# Mutating a minibinder against a pyrophosphokinase

The target is 2-amino-4-hydroxy-6-hydroxymethyldihydropteridine pyrophosphokinase from Sphingomonadales.

Target sequence: MSSRYLIALGSNRRHHAYGRPRDVVRAAMEELSALGTVLKRSEIFRTPPMGAAQRRFANAAAVLESEYDPMALLAAAKRMEREFGRRRGRRWGDRVLDVDIVLWSGGVWSGSALEIPHQDYRHRDFVLIPANRIAADWRDPIGGLSIRQLAARI

Starting binder: RLDLSDEEAFYYAYDQLEIYAIANGLPAALFDYENEELEARGDRLIAAALKRLGYDPSNYALSEGAENVDPEDYEDEIEEMERLWRRR

Predicted complex (target, then binder):
Amino acid sequence: MSSRYLIALGSNRRHHAYGRPRDVVRAAMEELSALGTVLKRSEIFRTPPMGAAQRRFANAAAVLESEYDPMALLAAAKRMEREFGRRRGRRWGDRVLDVDIVLWSGGVWSGSALEIPHQDYRHRDFVLIPANRIAADWRDPIGGLSIRQLAARI
Amino acid sequence: RLDLSDEEAFYYAYDQLEIYAIANGLPAALFDYENEELEARGDRLIAAALKRLGYDPSNYALSEGAENVDPEDYEDEIEEMERLWRRR
């Protein structure tokens, strides 16, 4: 039995082997194929820097069909983040790759380790803009708004 | 002189460039990958710093041609990068 997931990818750090943040996101998009079938891929978007002196993010979204349930997919996403590495540096702004589970075809997942829909996505342009390109008709199971409607409000 | 792995050496040089860029009012410009000229300059500084440390820039994902830099052409910048690093 398979599910469909809306996945958000992000990077704001160069990787010694993959290259620029957009190359990191591109490599991560390819790695999603190990977790299932990538049905749709957005292009890679830049987002404005957040806070003083911060680097721009490269962001993308994907629709992944997978036999993993939400917790297994979370574990796989965390393995991907670890394989891409974490740099010594400042607090949380120093990550190389972020992999977030935004929406799930099964609806709501609510647990201590994982919330689907992702708690903060409804106001994040760096999630909604790429997601709107590939999953505009997907609906938030809690509020009922489509990705298209959420993206129009940002 | 530093006993860093190839990966550690890259991030050592990259972090030095970040501090240098901030100190000189260049934070986003050297890392703005839609400004290819500034990104290439940043990559040349990384490559020069790596060479000075004894590492081969061709082993890394850097802008094409960065591996050909002469570190002596960037000596002032590298010295400032190292000075700022020591004060961090």
């Amino acid at each position: 039995m398979s599910s469909r997931y809306l996945i958000a990818l992000g990077s704001n750090r160069r990787h010694h082997a993959y290259g620029r943040p957009r190359d990191v996101v591109r490599a991560a998009m390819e790695e999603l194929s190990a977790l299932g079938t990538v049905l749709k891929r957005s292009e890679i978007f830049r987002t404005p820097p957040m806070g003083a002196a911060q680097r721009r993010f490269a962001n993308a979204a994907a629709v992944l069909e997978s036999e993993y349930d939400p917790m297994a997919l979370l574990a796989a996403a965390k393995r991907m983040e670890r394989e891409f590495g974490r740099r010594r540096g400042r607090r949380w702004g120093d990550r190389v790759l972020d992999v977030d589970i935004v929406l799930w075809s099964g609806g709501v997942w609510s647990g201590s380790a994982l919330e689907i829909p992702h708690q903060d996505y409804r106001h994040r342009d760096f999630v909604l803009i790429p997601a709107n390109r590939i999953a505009a008709d997907w609906r938030d199971p809690i509020g009922g708004l489509s990705i298209r409607q959420l993206a129009a409000r940002i | 002189r530093l006993d860093l792995s190839d990966e550690e050496a890259f991030y050592y040089a990259y972090d030095q460039l970040e501090i240098y860029a901030i100190a000189n009012g260049l934070p986003a410009a050297l890392f703005d990958y839609e400004n290819e000229e500034l990104e290439a300059r940043g990559d040349r500084l990384i490559a020069a710093a790596l060479k000075r440390l004894g590492y081969d820039p061709s082993n890394y994902a850097l802008s094409e041609g960065a591996e050909n830099v002469d570190p002596e052409d960037y000596e002032d910048e590298i010295e400032e990068m190292e000075r700022l690093w020591r004060r961090r």

All structures and binding outcomes here are computed predictions, with no experimental measurements behind them.

## Step 1: Tyr11Gln/Ile22Gln

After Tyr11Gln/Ile22Gln in the binder's first helix, predicted affinity is lower than for the incumbent, the best design so far. Tyr11 hydrogen-bonds to target His16 and packs against it and Arg87, while Ile22 has no steady partner. The mutant cannot be placed reliably, so the lost aromatic ring is only a suspected cause.

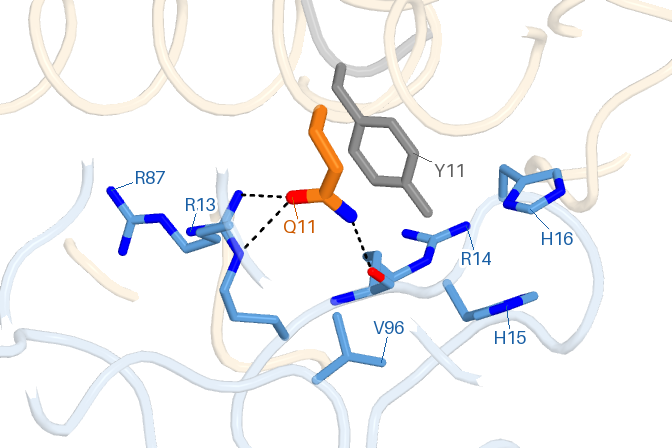
Tyr11Gln near target His16 and Arg87, with the old side chain gray, the new one orange and target residues blue. The close-ups each come from a single predicted structure, whose polar contacts are dashed; the text follows the consensus of the predictions, so the two can differ.

## Step 2: Glu18Leu/Asp32Arg

Where Glu18Leu/Asp32Arg is made, predicted affinity drops sharply. Glu18 forms salt bridges with target Arg13 and Arg55, and loop residue Asp32 grazes target Arg46 and Arg56. No dependable pose emerges, but removing acids and adding a positive charge plausibly clashes with these arginines.

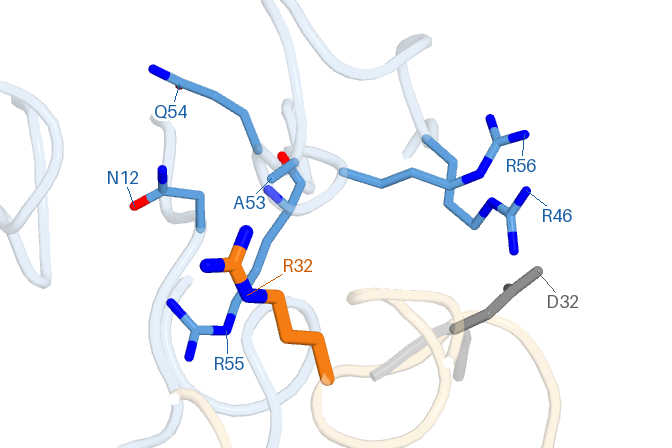
Asp32Arg, overlaid on the earlier pose, near target Arg46 and Arg56.

## Step 3: Tyr33Leu/Ala61Leu

With Tyr33Leu/Ala61Leu, modelled binding gets worse. Both are loop positions: Tyr33 rests on target Pro21 and Arg46, while Ala61 touches target Ala17 and pairs backbones with His16. Leucine may crowd that close approach, though the mutant's placement is uncertain.

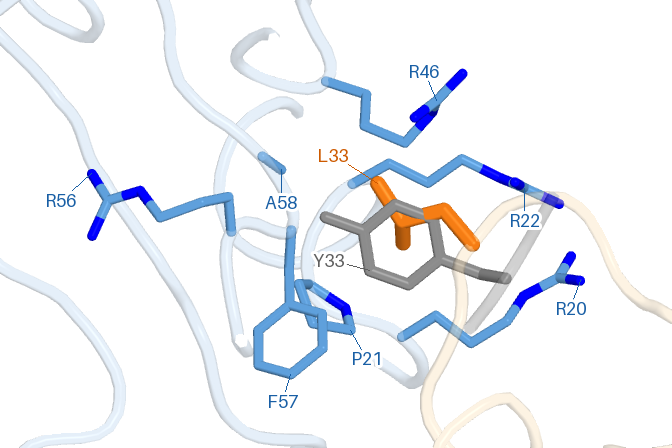
Tyr33Leu near target Pro21 and Arg46.

## Step 4: Tyr11Arg/Phe31Ser

After Tyr11Arg/Phe31Ser, predicted affinity is much lower. Loop residue Phe31 has no stable target contact to lose, whereas Arg11 replaces a ring with a positive charge near target Arg87. Repulsion is plausible, but there is no reliable pose to confirm it.

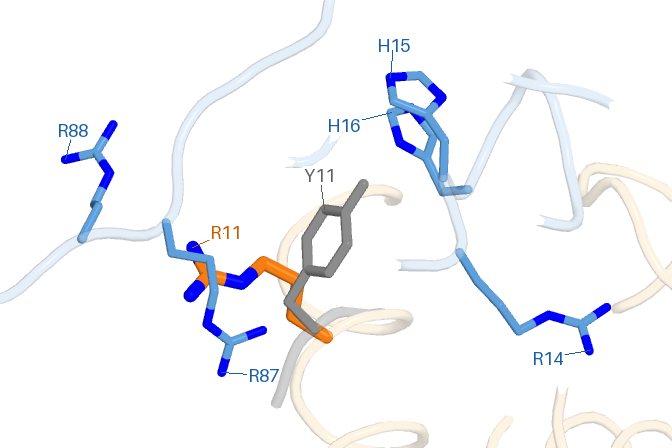
Tyr11Arg near target His16, Arg87 and Arg88.

## Step 5: Phe10Leu/Phe31Ile/Tyr60His

Where Phe10Leu/Phe31Ile/Tyr60His is made, computed affinity falls steeply. Phe10, in the first helix, lies against target Arg14 and His16, and loop residue Tyr60 brushes that histidine. Leucine lacks a flat face for such packing, although the new contacts are unresolved.

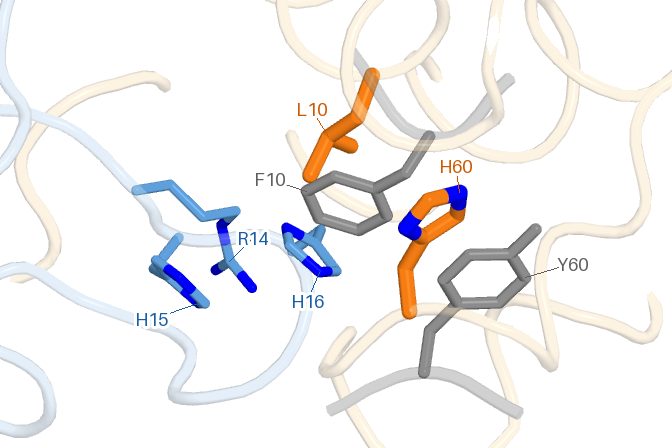
Phe10Leu and Tyr60His beside target Arg14, His15 and His16.

## Step 6: Glu7Lys/Phe31Val/Asp43His

With Glu7Lys/Phe31Val/Asp43His, predicted binding gets far worse. Glu7, in the first helix, hydrogen-bonds to target His16, and Asp43, in the second, pairs with target Arg14. The mutant has no trustworthy pose, perhaps because it sheds negative charge facing a basic surface.

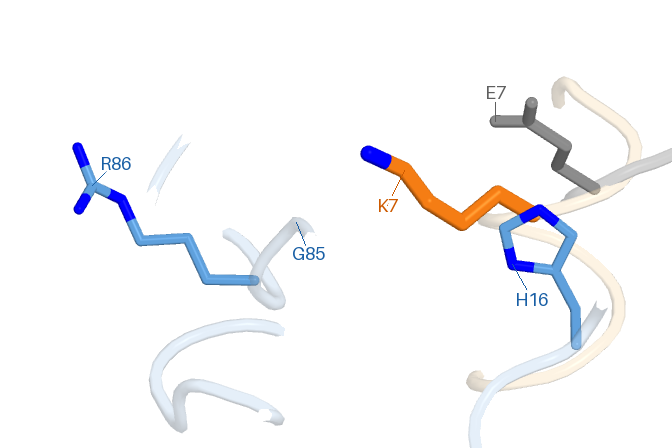
Glu7Lys near target His16 and Arg86.

## Step 7: Glu18Gln/Asp32Tyr

After Glu18Gln/Asp32Tyr, predicted affinity is lower, and the starting design remains the incumbent. Glutamine matches glutamate's size but cannot form salt bridges with target Arg13 and Arg55. Tyrosine removes another acid. Lost charge may be responsible, though the binding geometry is unclear.

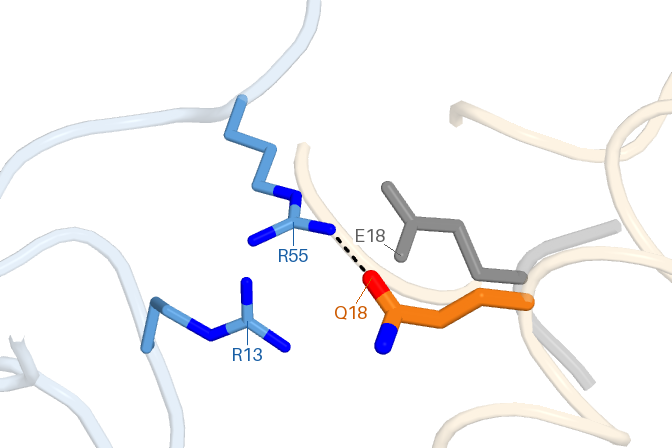
Glu18Gln beside target Arg13 and Arg55.

## Step 8: Tyr14Glu/Ala29Leu/Phe31Tyr

Where Tyr14Glu/Ala29Leu/Phe31Tyr is made, predicted affinity climbs sharply, and this design becomes the incumbent. In the first helix, Glu14 retains tyrosine's packing on target Arg14 and adds a salt bridge to Arg55.

The previously unengaged loop positions join in: Tyr31 packs against target Arg56, and the backbones of Leu29 and neighboring Leu30 hydrogen-bond to target Arg14. Added charge and a better-seated loop may both help, but their shares cannot be separated.

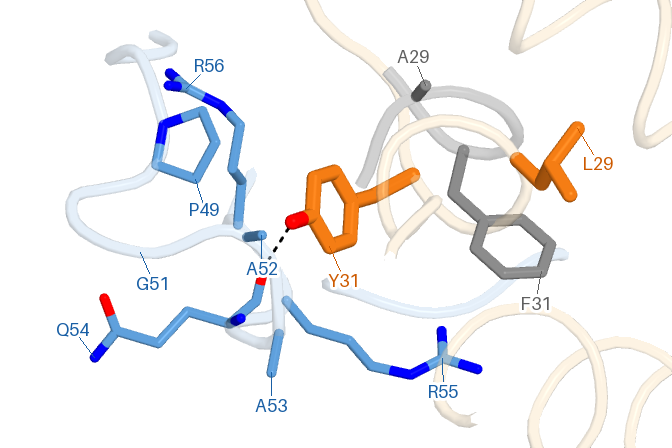
Phe31Tyr and Ala29Leu near target Gln54, Arg55 and Arg56.

## Step 9: Tyr11Trp/Tyr33His

With Tyr11Trp/Tyr33His, modelled binding gets better, and both mutations carry forward. Position 11 leaves target His15 and His16 to pack against Arg86, Arg88 and Trp92, partners that suit tryptophan's broad ring. Position 33 moves from target Arg56 to Arg22, Phe45 and Arg46, while binder Tyr31 gains contact with Arg22. Either mutation could drive the gain.

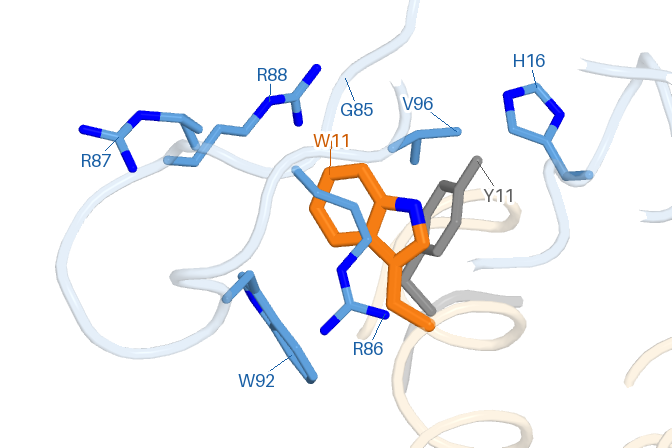
Tyr11Trp near target Arg86, Arg88 and Trp92.

## Step 10: Phe10Ile/Tyr12Leu/Ala40Gly

After Phe10Ile/Tyr12Leu/Ala40Gly, predicted affinity is much lower. In the first helix, Ile10 loses target His15, and Leu12 gives up tyrosine's packing on target Trp92. Ala40 only skims target Arg20, but glycine may loosen the second helix. The binder shifts, separating Trp11 from target Trp92 and Asp15 from target Arg86.

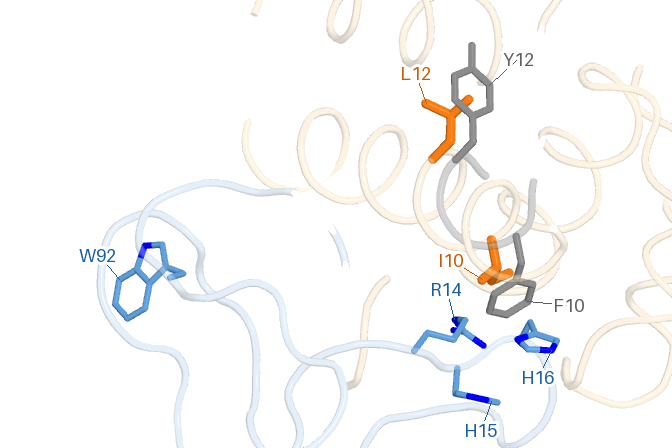
Phe10Ile and Tyr12Leu with target Arg14, His15, His16 and Trp92.

## Step 11: Leu4Met/Gly42Glu/Ala61Phe

Where Leu4Met/Gly42Glu/Ala61Phe is made, predicted affinity plunges. Leu4, near the N-terminus, grazes target Arg91 and Trp92, and Gly42, in the second helix, grazes target Arg14. Ala61 nestles against target Ala17 and Tyr18. The mutant cannot be positioned reliably, and enlarging either small residue might obstruct the fit.

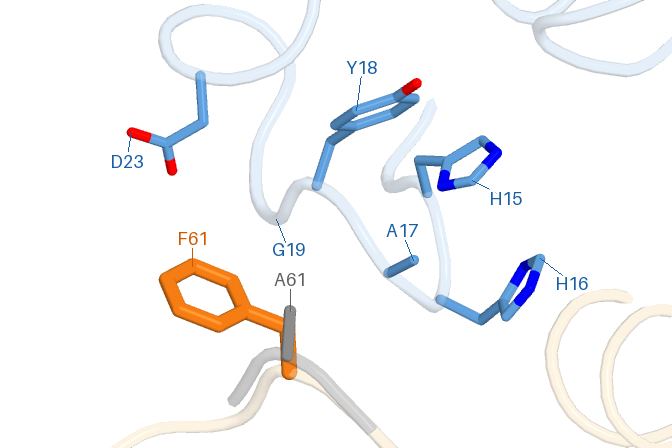
Ala61Phe near target His16, Ala17 and Tyr18.

## Step 12: Asp32Glu/Glu39Gln

With Asp32Glu/Glu39Gln, computed binding gets worse. The longer Glu32 keeps the salt bridge to target Arg46 and reaches Pro21, Arg22 and Phe57, but binder Tyr31 loses its hold on target Pro21, Arg22 and Ala58. In the second helix, Gln39 forfeits salt bridges to target Arg20 and Arg22. These losses apparently outweigh the gains.

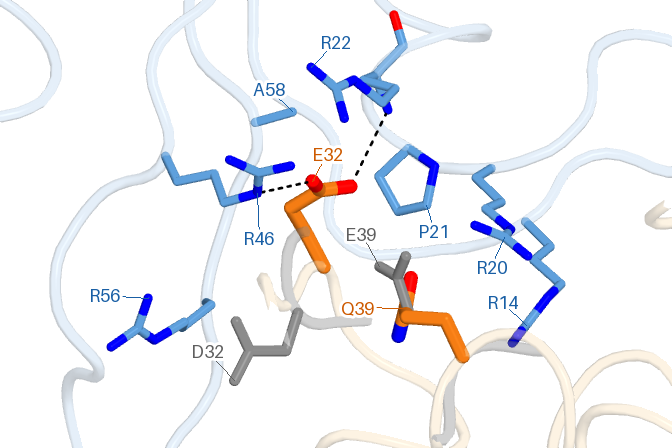
Asp32Glu and Glu39Gln near target Arg20, Arg22 and Arg46, with the old binder overlaid on the new pose.

## Step 13: Glu7Ser/Asp43Asn/Tyr60Phe

After Glu7Ser/Asp43Asn/Tyr60Phe, predicted affinity is far lower. Positions 7 and 60 still touch target His16, but Ser7 loses a salt bridge to target Arg88. Asn43 trades salt bridges with target Arg14 and Arg20 for a hydrogen bond to Arg14. Neutral side chains seem poor substitutes for these acids.

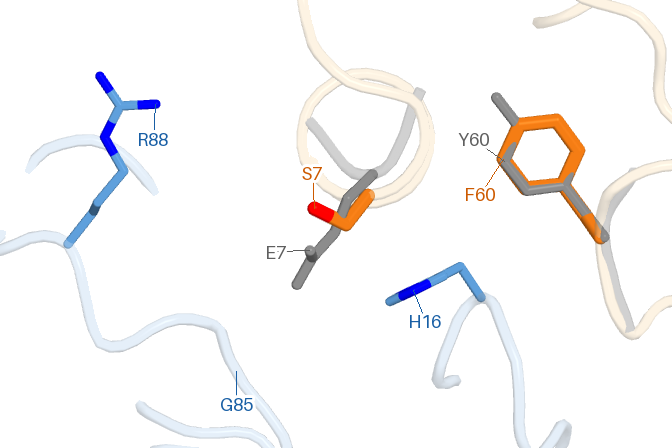
Glu7Ser and Tyr60Phe with target His16 and Arg88.

## Step 14: Ile22Tyr/His33Gln

Where Ile22Tyr/His33Gln is made, predicted affinity climbs, giving a new incumbent. Ile22 touches only target Gln54, whereas Tyr22 also packs on Arg55 and hydrogen-bonds to its backbone, which isoleucine's side chain cannot do. Gln33 keeps only target Arg46, whose contact with binder Asp32 now includes a backbone hydrogen bond. Tyrosine looks the likelier contributor, though it is not tested alone.

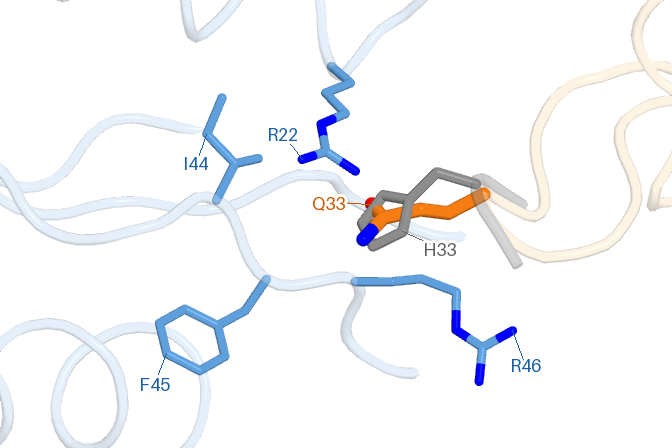
His33Gln near target Arg22, Phe45 and Arg46.

## Step 15: Asp15Ser/Ile46Arg

With Asp15Ser/Ile46Arg, predicted binding gets much worse. Ser15, in the first helix, abandons salt bridges to target Arg13 and Arg86. In the second helix, position 46 still packs on target Arg14 but now brings a like charge close to it. Both changes probably hurt, and as the pose shifts, binder Glu14 loses its bridge to target Arg13.

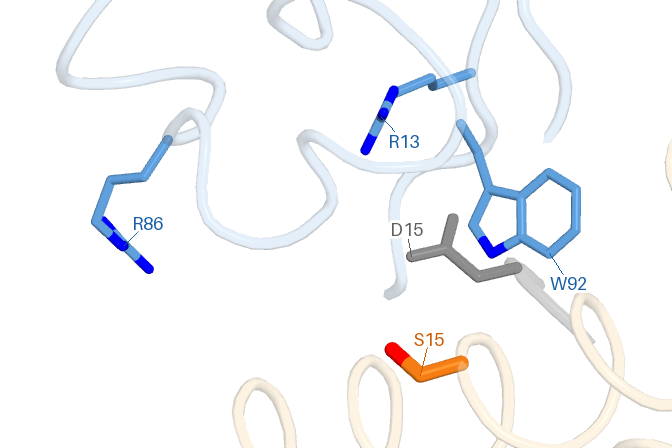
Asp15Ser with target Arg13, Arg86 and Trp92.

## Step 16: Glu7Asp/Asp43Asn

After Glu7Asp/Asp43Asn, predicted affinity is much lower. Asp7 keeps its charge and gains a hydrogen bond to target His16, while Asn43 again loses the bridges to target Arg14 and Arg20. Binder Glu36 also parts from Arg20. This points toward Asp43's charge, although positions 7 and 43 always change together.

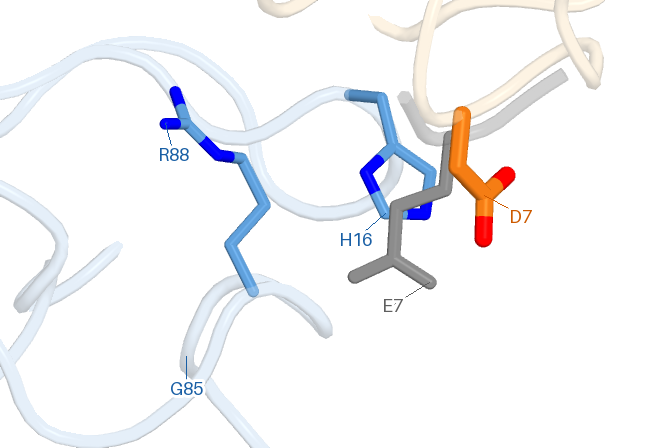
Glu7Asp near target His16 and Arg88.

## The resulting design

The best design comes from step 14 and carries Tyr11Trp/Tyr14Glu/Ile22Tyr/Ala29Leu/Phe31Tyr/Tyr33Gln. It is predicted to bind far better than the start, with a confidently modelled interface.

Final binder: RLDLSDEEAFWYAEDQLEIYAYANGLPALLYDQENEELEARGDRLIAAALKRLGYDPSNYALSEGAENVDPEDYEDEIEEMERLWRRR

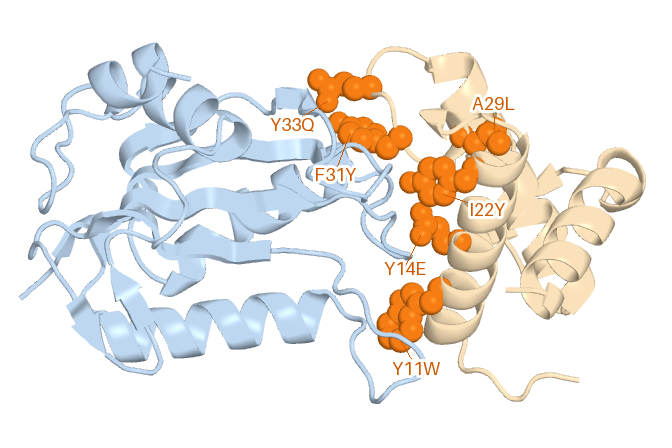
The final complex, with the target pale blue, the binder pale orange and side chains that differ from the start as orange spheres.

## What this target wants

The predictions favor acids facing the target's arginines. Binder Glu14, Asp15 and Glu18 engage the group of Arg13, Arg14, Arg55 and Arg86. Binder Asp32 and Glu34 meet target Arg46, while Glu36, Glu39 and Asp43 surround target Arg20, with Asp43 also holding Arg14.

Aromatic rings supply much of the packing: binder Phe10 against target Arg14 through His16, Trp11 and Tyr12 against Trp92, Tyr22 against Gln54 and Arg55, and Tyr31 against Pro21, Arg22 and Arg56 through Ala58. The backbones of binder Leu29 and Leu30 hold target Arg14, and position 33 accommodates polar histidine or glutamine.

Since every step combines mutations, individual preferences remain inferences. The predictions argue against neutralizing the bridging acids, adding positive charge near target arginines, replacing the rings at binder positions 10, 11, 12 and 31 with nonaromatic side chains, or enlarging binder Ala61.